# A minibinder against methylated-DNA--[protein]-cysteine S-methyltransferase

The target was methylated-DNA--[protein]-cysteine S-methyltransferase, a DNA repair protein that transfers alkyl groups from damaged guanine to one of its own cysteines. The site was a hydrophobic patch formed by loops and a helix, with several lysines around its rim.

Target sequence: MKLKGTPLQVKVWKYLMKIPKGKTKTYLEVAKAVGKPKAVRAVANAIGKNPYPIKIPCHRVIRSDGGLGGYSGPGGVKTKKKLLASER

Starting binder, 91 residues: SERRLRRFVKREMERLAEKYPEVAPFVEYFADQLDEGDDKRAESMFEILRDYLEEQAPSSRRFRRILAEYRRIKPYAERFFRLARRRRAHQ

Modelled complex:
Amino acid sequence: MKLKGTPLQVKVWKYLMKIPKGKTKTYLEVAKAVGKPKAVRAVANAIGKNPYPIKIPCHRVIRSDGGLGGYSGPGGVKTKKKLLASER
Amino acid sequence: SERRLRRFVKREMERLAEKYPEVAPFVEYFADQLDEGDDKRAESMFEILRDYLEEQAPSSRRFRRILAEYRRIKPYAERFFRLARRRRAHQ
């Protein structure tokens, strides 16, 4: 699996691969983890540009209020919801 | 045998993903779960893929073809999952 992207994108995607099944992170938590706590929107954009949905588990990133946020993988937010439910 | 059926279903799903890149993310997750021995999550992913294909098929002849091929695999996958559930019930 080759990750082609900006340095920020690659760092975000590699971090996402560390989120275990049954766990979630917020967009802010991901931003903090990659050293960009003040750039949450840029981090969210990088998450949305994930080139390998499901394999790189961007579906495990949610809003701090518990809302799902977006999902650019196959089937959209409906798939994200089902993946999270199956992983619990 | 359960082991033979597991190998067959995995290979057929991988062949589906090779032919239709649209399903590769689902199939890779499915195969990884089988390799980890997580048959319950593999079954969930198999059902999630069904739902996705059924959503896409009304508006796409390509996805109707994919769904048809998925359905050829389905009886074998269901048989495997039944065997796996029975095994877990005895643990």

Binder helix 2 lay over target I54 and P74, while helix 3 ran along target K78, K82 and L83. Residues around the connecting loop faced target K21 and E87.

Each round mutated the template, meaning the best binder so far. All structures and changes in binding came from computation, not experiment.

## The periphery of the interface

In round 1, R50E/Y70L/L83E left predicted binding essentially unchanged. Binder position 50 in helix 3 and positions 70 and 83 in helix 4 had no stable contact with the target before or after. The starting design remained the template.

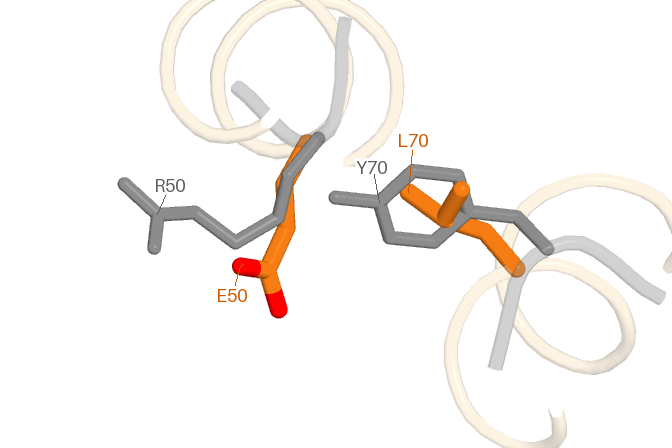
R50E and Y70L, with old side chains in gray and new ones in orange; target residues, blue in close-ups, were too distant to be drawn. Here and below, any dashes link polar atoms that lie close in one sampled model; the description keeps to bonds found in a majority of the models.

Round 2 made R82E, which was predicted to improve binding and entered the template. Neither side chain at this helix 4 position engaged the target, and binder D38 lost its salt bridge to target K21, so the contacts did not explain the gain. A less positive binder may have suited the lysine-rich site, although the extra glutamates of round 1 had brought no net benefit.

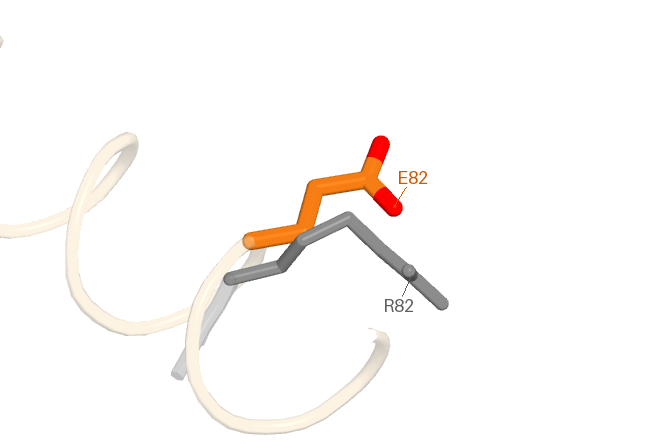
R82E, with no target residue near enough to be drawn.

E18R, in round 3, was expected to reduce affinity and was dropped. This helix 1 position made no lasting target contact in either form. Long-range repulsion from the added positive charge was one possible cause.

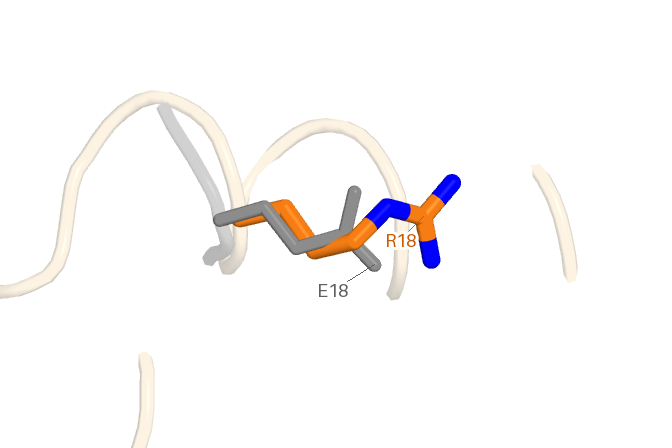
E18R, with no target residue within drawing range.

## The hydrophobic patch and its charged rim

Round 4 combined F26L/S44T/E55I, and predicted binding was greatly reduced. In the template, F26 rested against target I54 and P74, S44 grazed target S86, and E55 formed a salt bridge with target K78. The variant could not be placed reliably, so blaming the lost ring or the lost charge remained an inference.

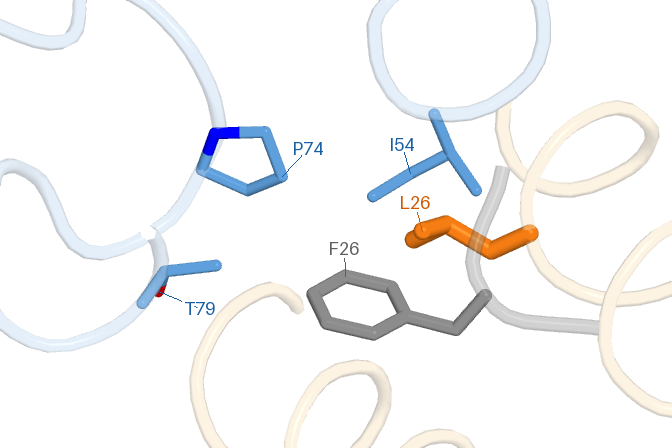
F26L beside target I54, P74 and T79.

In round 5, E28Q/Q33R/Y52R was predicted to impair binding severely. The binder shifted to a different pose, losing the salt bridge from E28 to target K55 and the hydrogen bond from Q33 to target K21. Binder Y52 had covered target P74 and G75, whereas arginine only brushed target L83. A flat ring probably suited that proline-glycine loop better, and the added positive charge may have been unwelcome among the lysines.

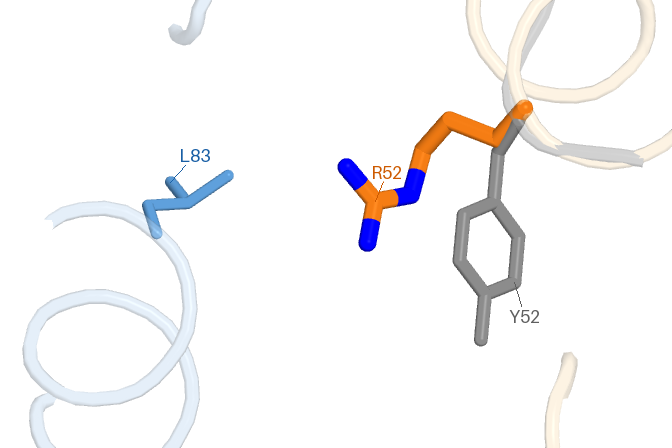
Y52R near target L83, with the old binder superposed on the new pose.

Predicted binding was reduced by E28D/E82R in round 6. The shorter aspartate in helix 2 no longer paired with target K55, and binder position 82 stayed out of contact. Because E82R undid the favorable mutation of round 2, the decline could not be pinned on the lost salt bridge.

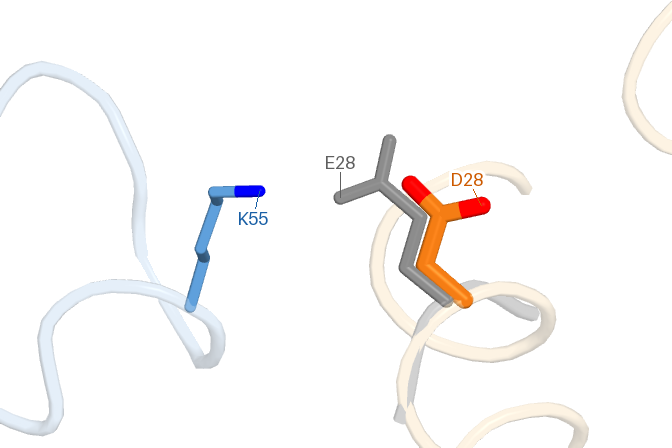
E28D and target K55.

Round 7 introduced E36Y/D38T/R41N, which was expected to reduce affinity sharply. Binder E36 had paired with target K21, and D38 had just reached it. Binder R41, despite the like charge, had lain against target K21 as well as E87, and hydrogen-bonded to the backbone of target S86 and E87. No trustworthy pose emerged, plausibly because this polar network was dismantled all at once.

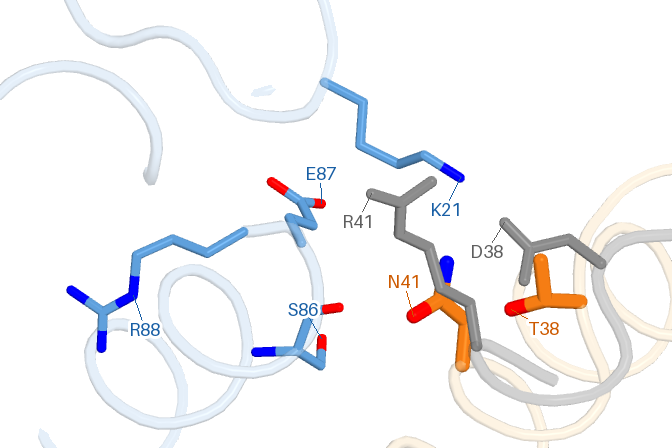
R41N and D38T with target K21, S86, E87 and R88.

F26W/E36Q/S44L followed in round 8 and was predicted to diminish binding greatly. Its placement was uncertain. Tryptophan may have been too bulky for the space F26 filled by target I54 and P74, and leucine may have crowded target S86. Glutamine also lacked the charge that had paired E36 with target K21.

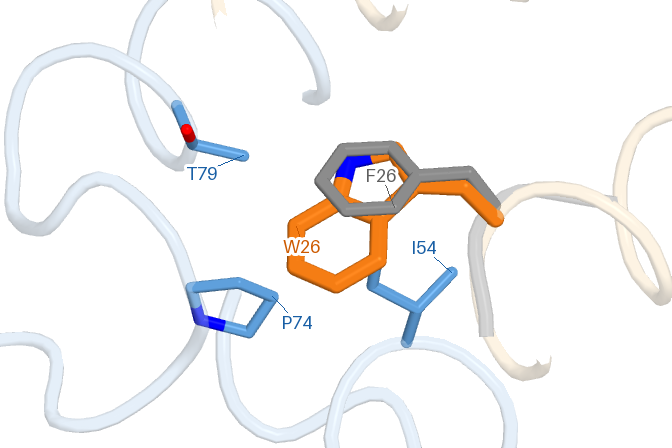
F26W with target I54, P74 and T79, the variant overlaid on the earlier pose.

Round 9 tested I48D alone, and predicted binding was drastically reduced. From helix 3, isoleucine had nestled against target K82 and L83, whereas the variant had no dependable pose. Burying a carboxylate there would cost it its surrounding water, which likely outweighed any attraction to the lysine.

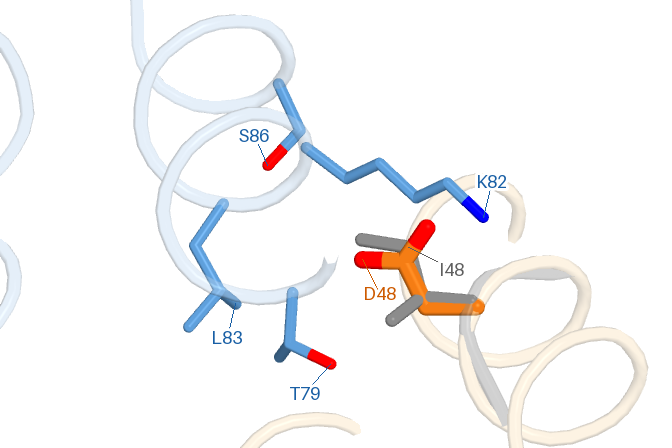
I48D with target T79, K82, L83 and S86, the variant overlaid on the earlier pose.

In round 10, Y29S/E36D/E55R was predicted to impair binding heavily. Binder Y29 had contacted target I54 and hydrogen-bonded to target E87, while E36 and E55 had paired with target K21 and K78. The new contacts could not be established, but removing the ring and facing a lysine with arginine were both plausible costs. The template still carried only R82E.

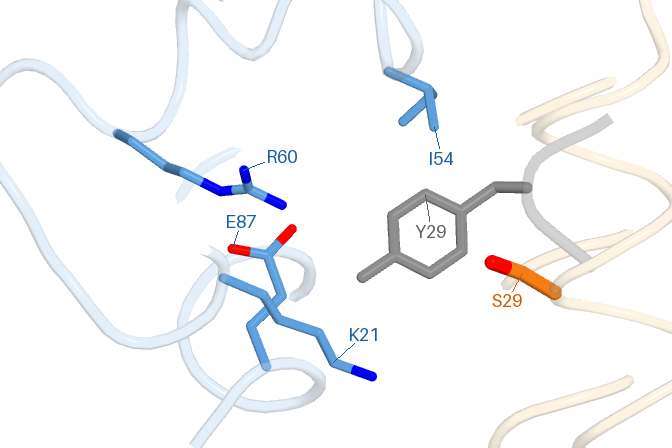
Y29S among target K21, I54, R60 and E87.

## Along helices 2 and 3

Round 11 brought Q33N/M45I/E55D, which was predicted to boost binding greatly, and all three mutations were carried forward. The shorter N33 and D55 kept the hydrogen bond to target K21 and the salt bridge to target K78, respectively. I45 lost the marginal contact that methionine had made with target L83.

Elsewhere, binder F26 now reached target T79, and Y29 gained contact with target K21 and a hydrogen bond to target R60, though R41 lost its bond to the backbone of target E87. Shorter, less flexible side chains may have let helix 2 settle more snugly, but no single mutation could be credited.

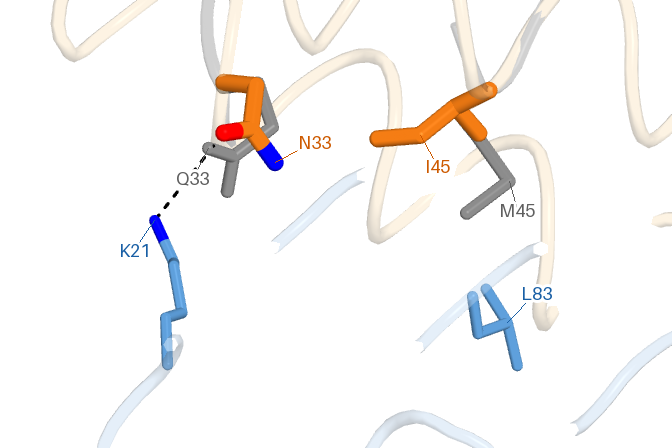
Q33N and M45I with target K21 and L83.

E28D/L53I, in round 12, was expected to enhance affinity, and both mutations joined the template. By then E28 only skimmed target K55, so little was given up when aspartate fell out of contact. Binder position 53 in helix 3 engaged the target in neither form, leaving the gain unexplained by contacts.

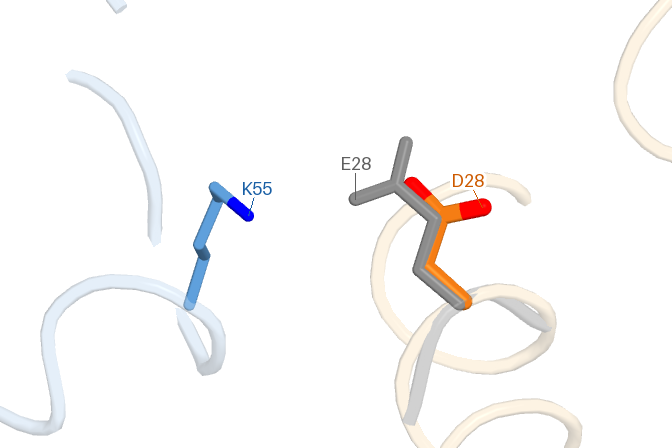
E28D shown with target K55.

## The helix 2 aromatics and the lysine partners

In round 13, predicted binding was strongly reduced by P25D/Y29H/D51E. Binder P25 had sat on target I54, and D51 had paired with target K82. Binder Y29 had fitted among target K21, I54, L83 and E87, hydrogen-bonding to target R60 and E87. The variant had no reliable pose; histidine probably could not match tyrosine's reach, and aspartate would have put a charge beside a nonpolar residue.

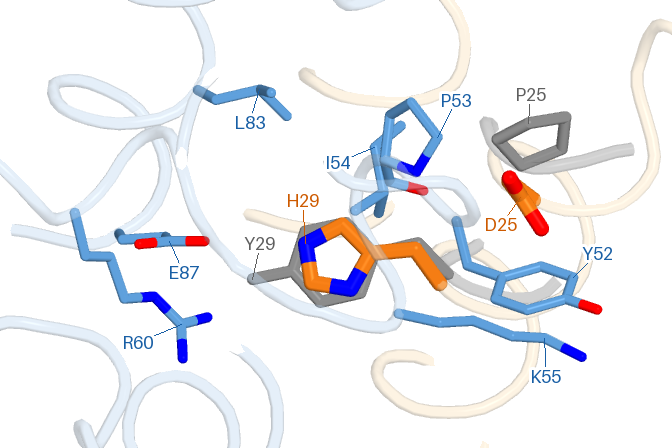
Y29H and P25D with nearby target residues, including I54, R60, L83 and E87.

Round 14 paired F26V/D55P and was predicted to diminish binding steeply. The complex was too uncertain to show new contacts. Valine was probably too small to span target I54, P74 and T79 as F26 had, while proline removed the partner of target K78 and could have distorted helix 3.

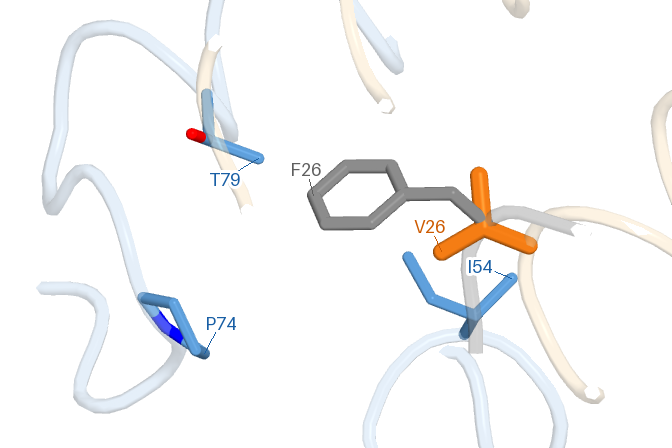
F26V next to target I54, P74 and T79.

P25A/D51T was expected to reduce affinity in round 15. Alanine still lay against target I54, but threonine replaced the salt bridge to target K82 with glancing contacts to target K78 and K82. The lost charge seemed the likelier cause, though the mutations were not tested separately.

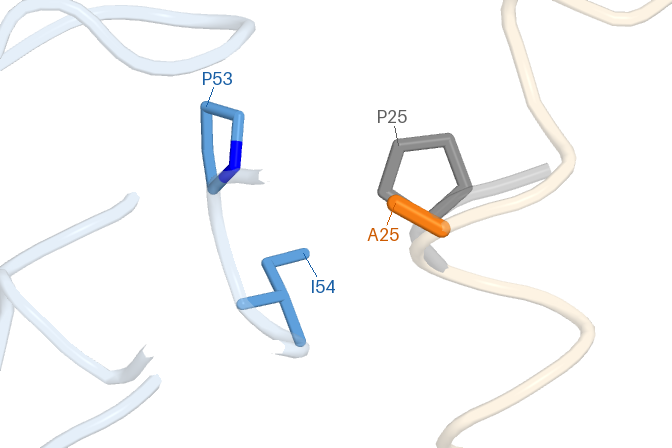
P25A beside target P53 and I54.

With Y29L/D55W in round 16, predicted binding was severely reduced. No convincing pose was found. Leucine could not supply tyrosine's hydrogen bonds to target R60 and E87, and tryptophan could not form a salt bridge with target K78, so either loss may have mattered.

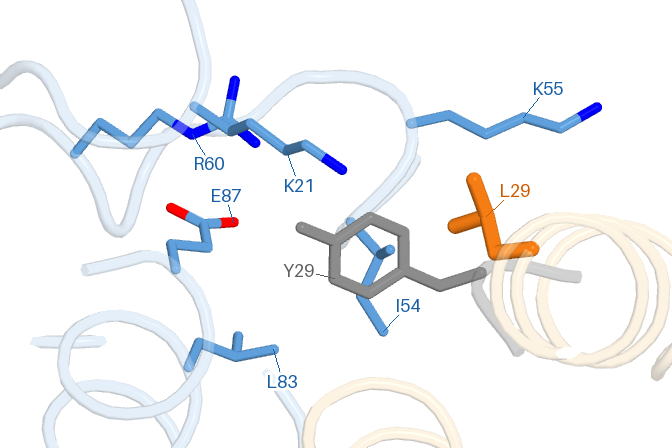
Y29L among target K21, I54, K55, R60, L83 and E87.

Round 17 made R41W/D51H, which was predicted to impair binding greatly and was not kept. Tryptophan still lay against target K21, S86 and E87, but lacked arginine's hydrogen bond to the backbone of target S86. Histidine touched target K82 without a salt bridge.

Binder Y29 also lost its packing against target L83 and E87, and E36 its pairing with target K21. New salt bridges from D32 and D38 to target K55 and K21, and contact between P25 and target P74, apparently did not compensate.

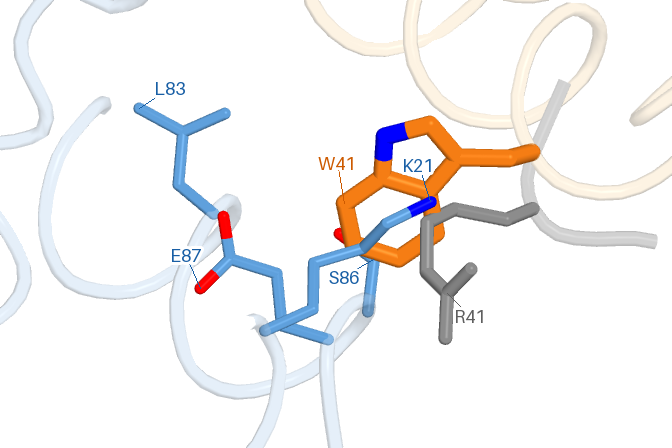
R41W with target K21, L83, S86 and E87.

## The interface as a whole

The best design was the template from round 12, carrying E28D/Q33N/M45I/L53I/E55D/R82E. Its predicted binding was greatly improved over the start, and its interface was modelled with confidence.

Final binder: SERRLRRFVKREMERLAEKYPEVAPFVDYFADNLDEGDDKRAESIFEILRDYIEDQAPSSRRFRRILAEYRRIKPYAERFFELARRRRAHQ

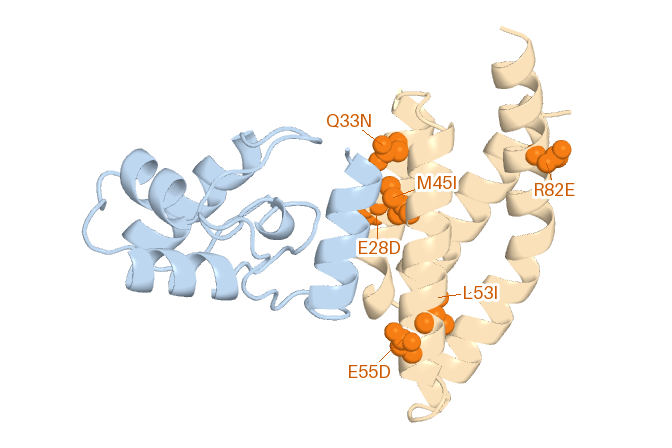
The final complex, with the target in pale blue, the binder in pale orange and side chains that differ from the start as orange spheres.

The predictions favored a nonpolar center on the binder: F26 against target I54, P74 and T79, I48 against target K82 and L83, and Y52 over target P74 and G75. Binder Y29 combined ring packing with hydrogen bonds to target R60 and E87. Around this center they favored acids at binder positions 36, 51 and 55, facing target K21, K82 and K78 respectively, with R41 bonding to the backbone of target S86.

They disfavored aspartate at binder position 48, resized or removed aromatics, loss of those acids or of R41, and arginine in place of glutamate at the outlying positions 18 and 82. Among the interface positions, only 48 was mutated alone, so the other preferences there rested on combined mutations.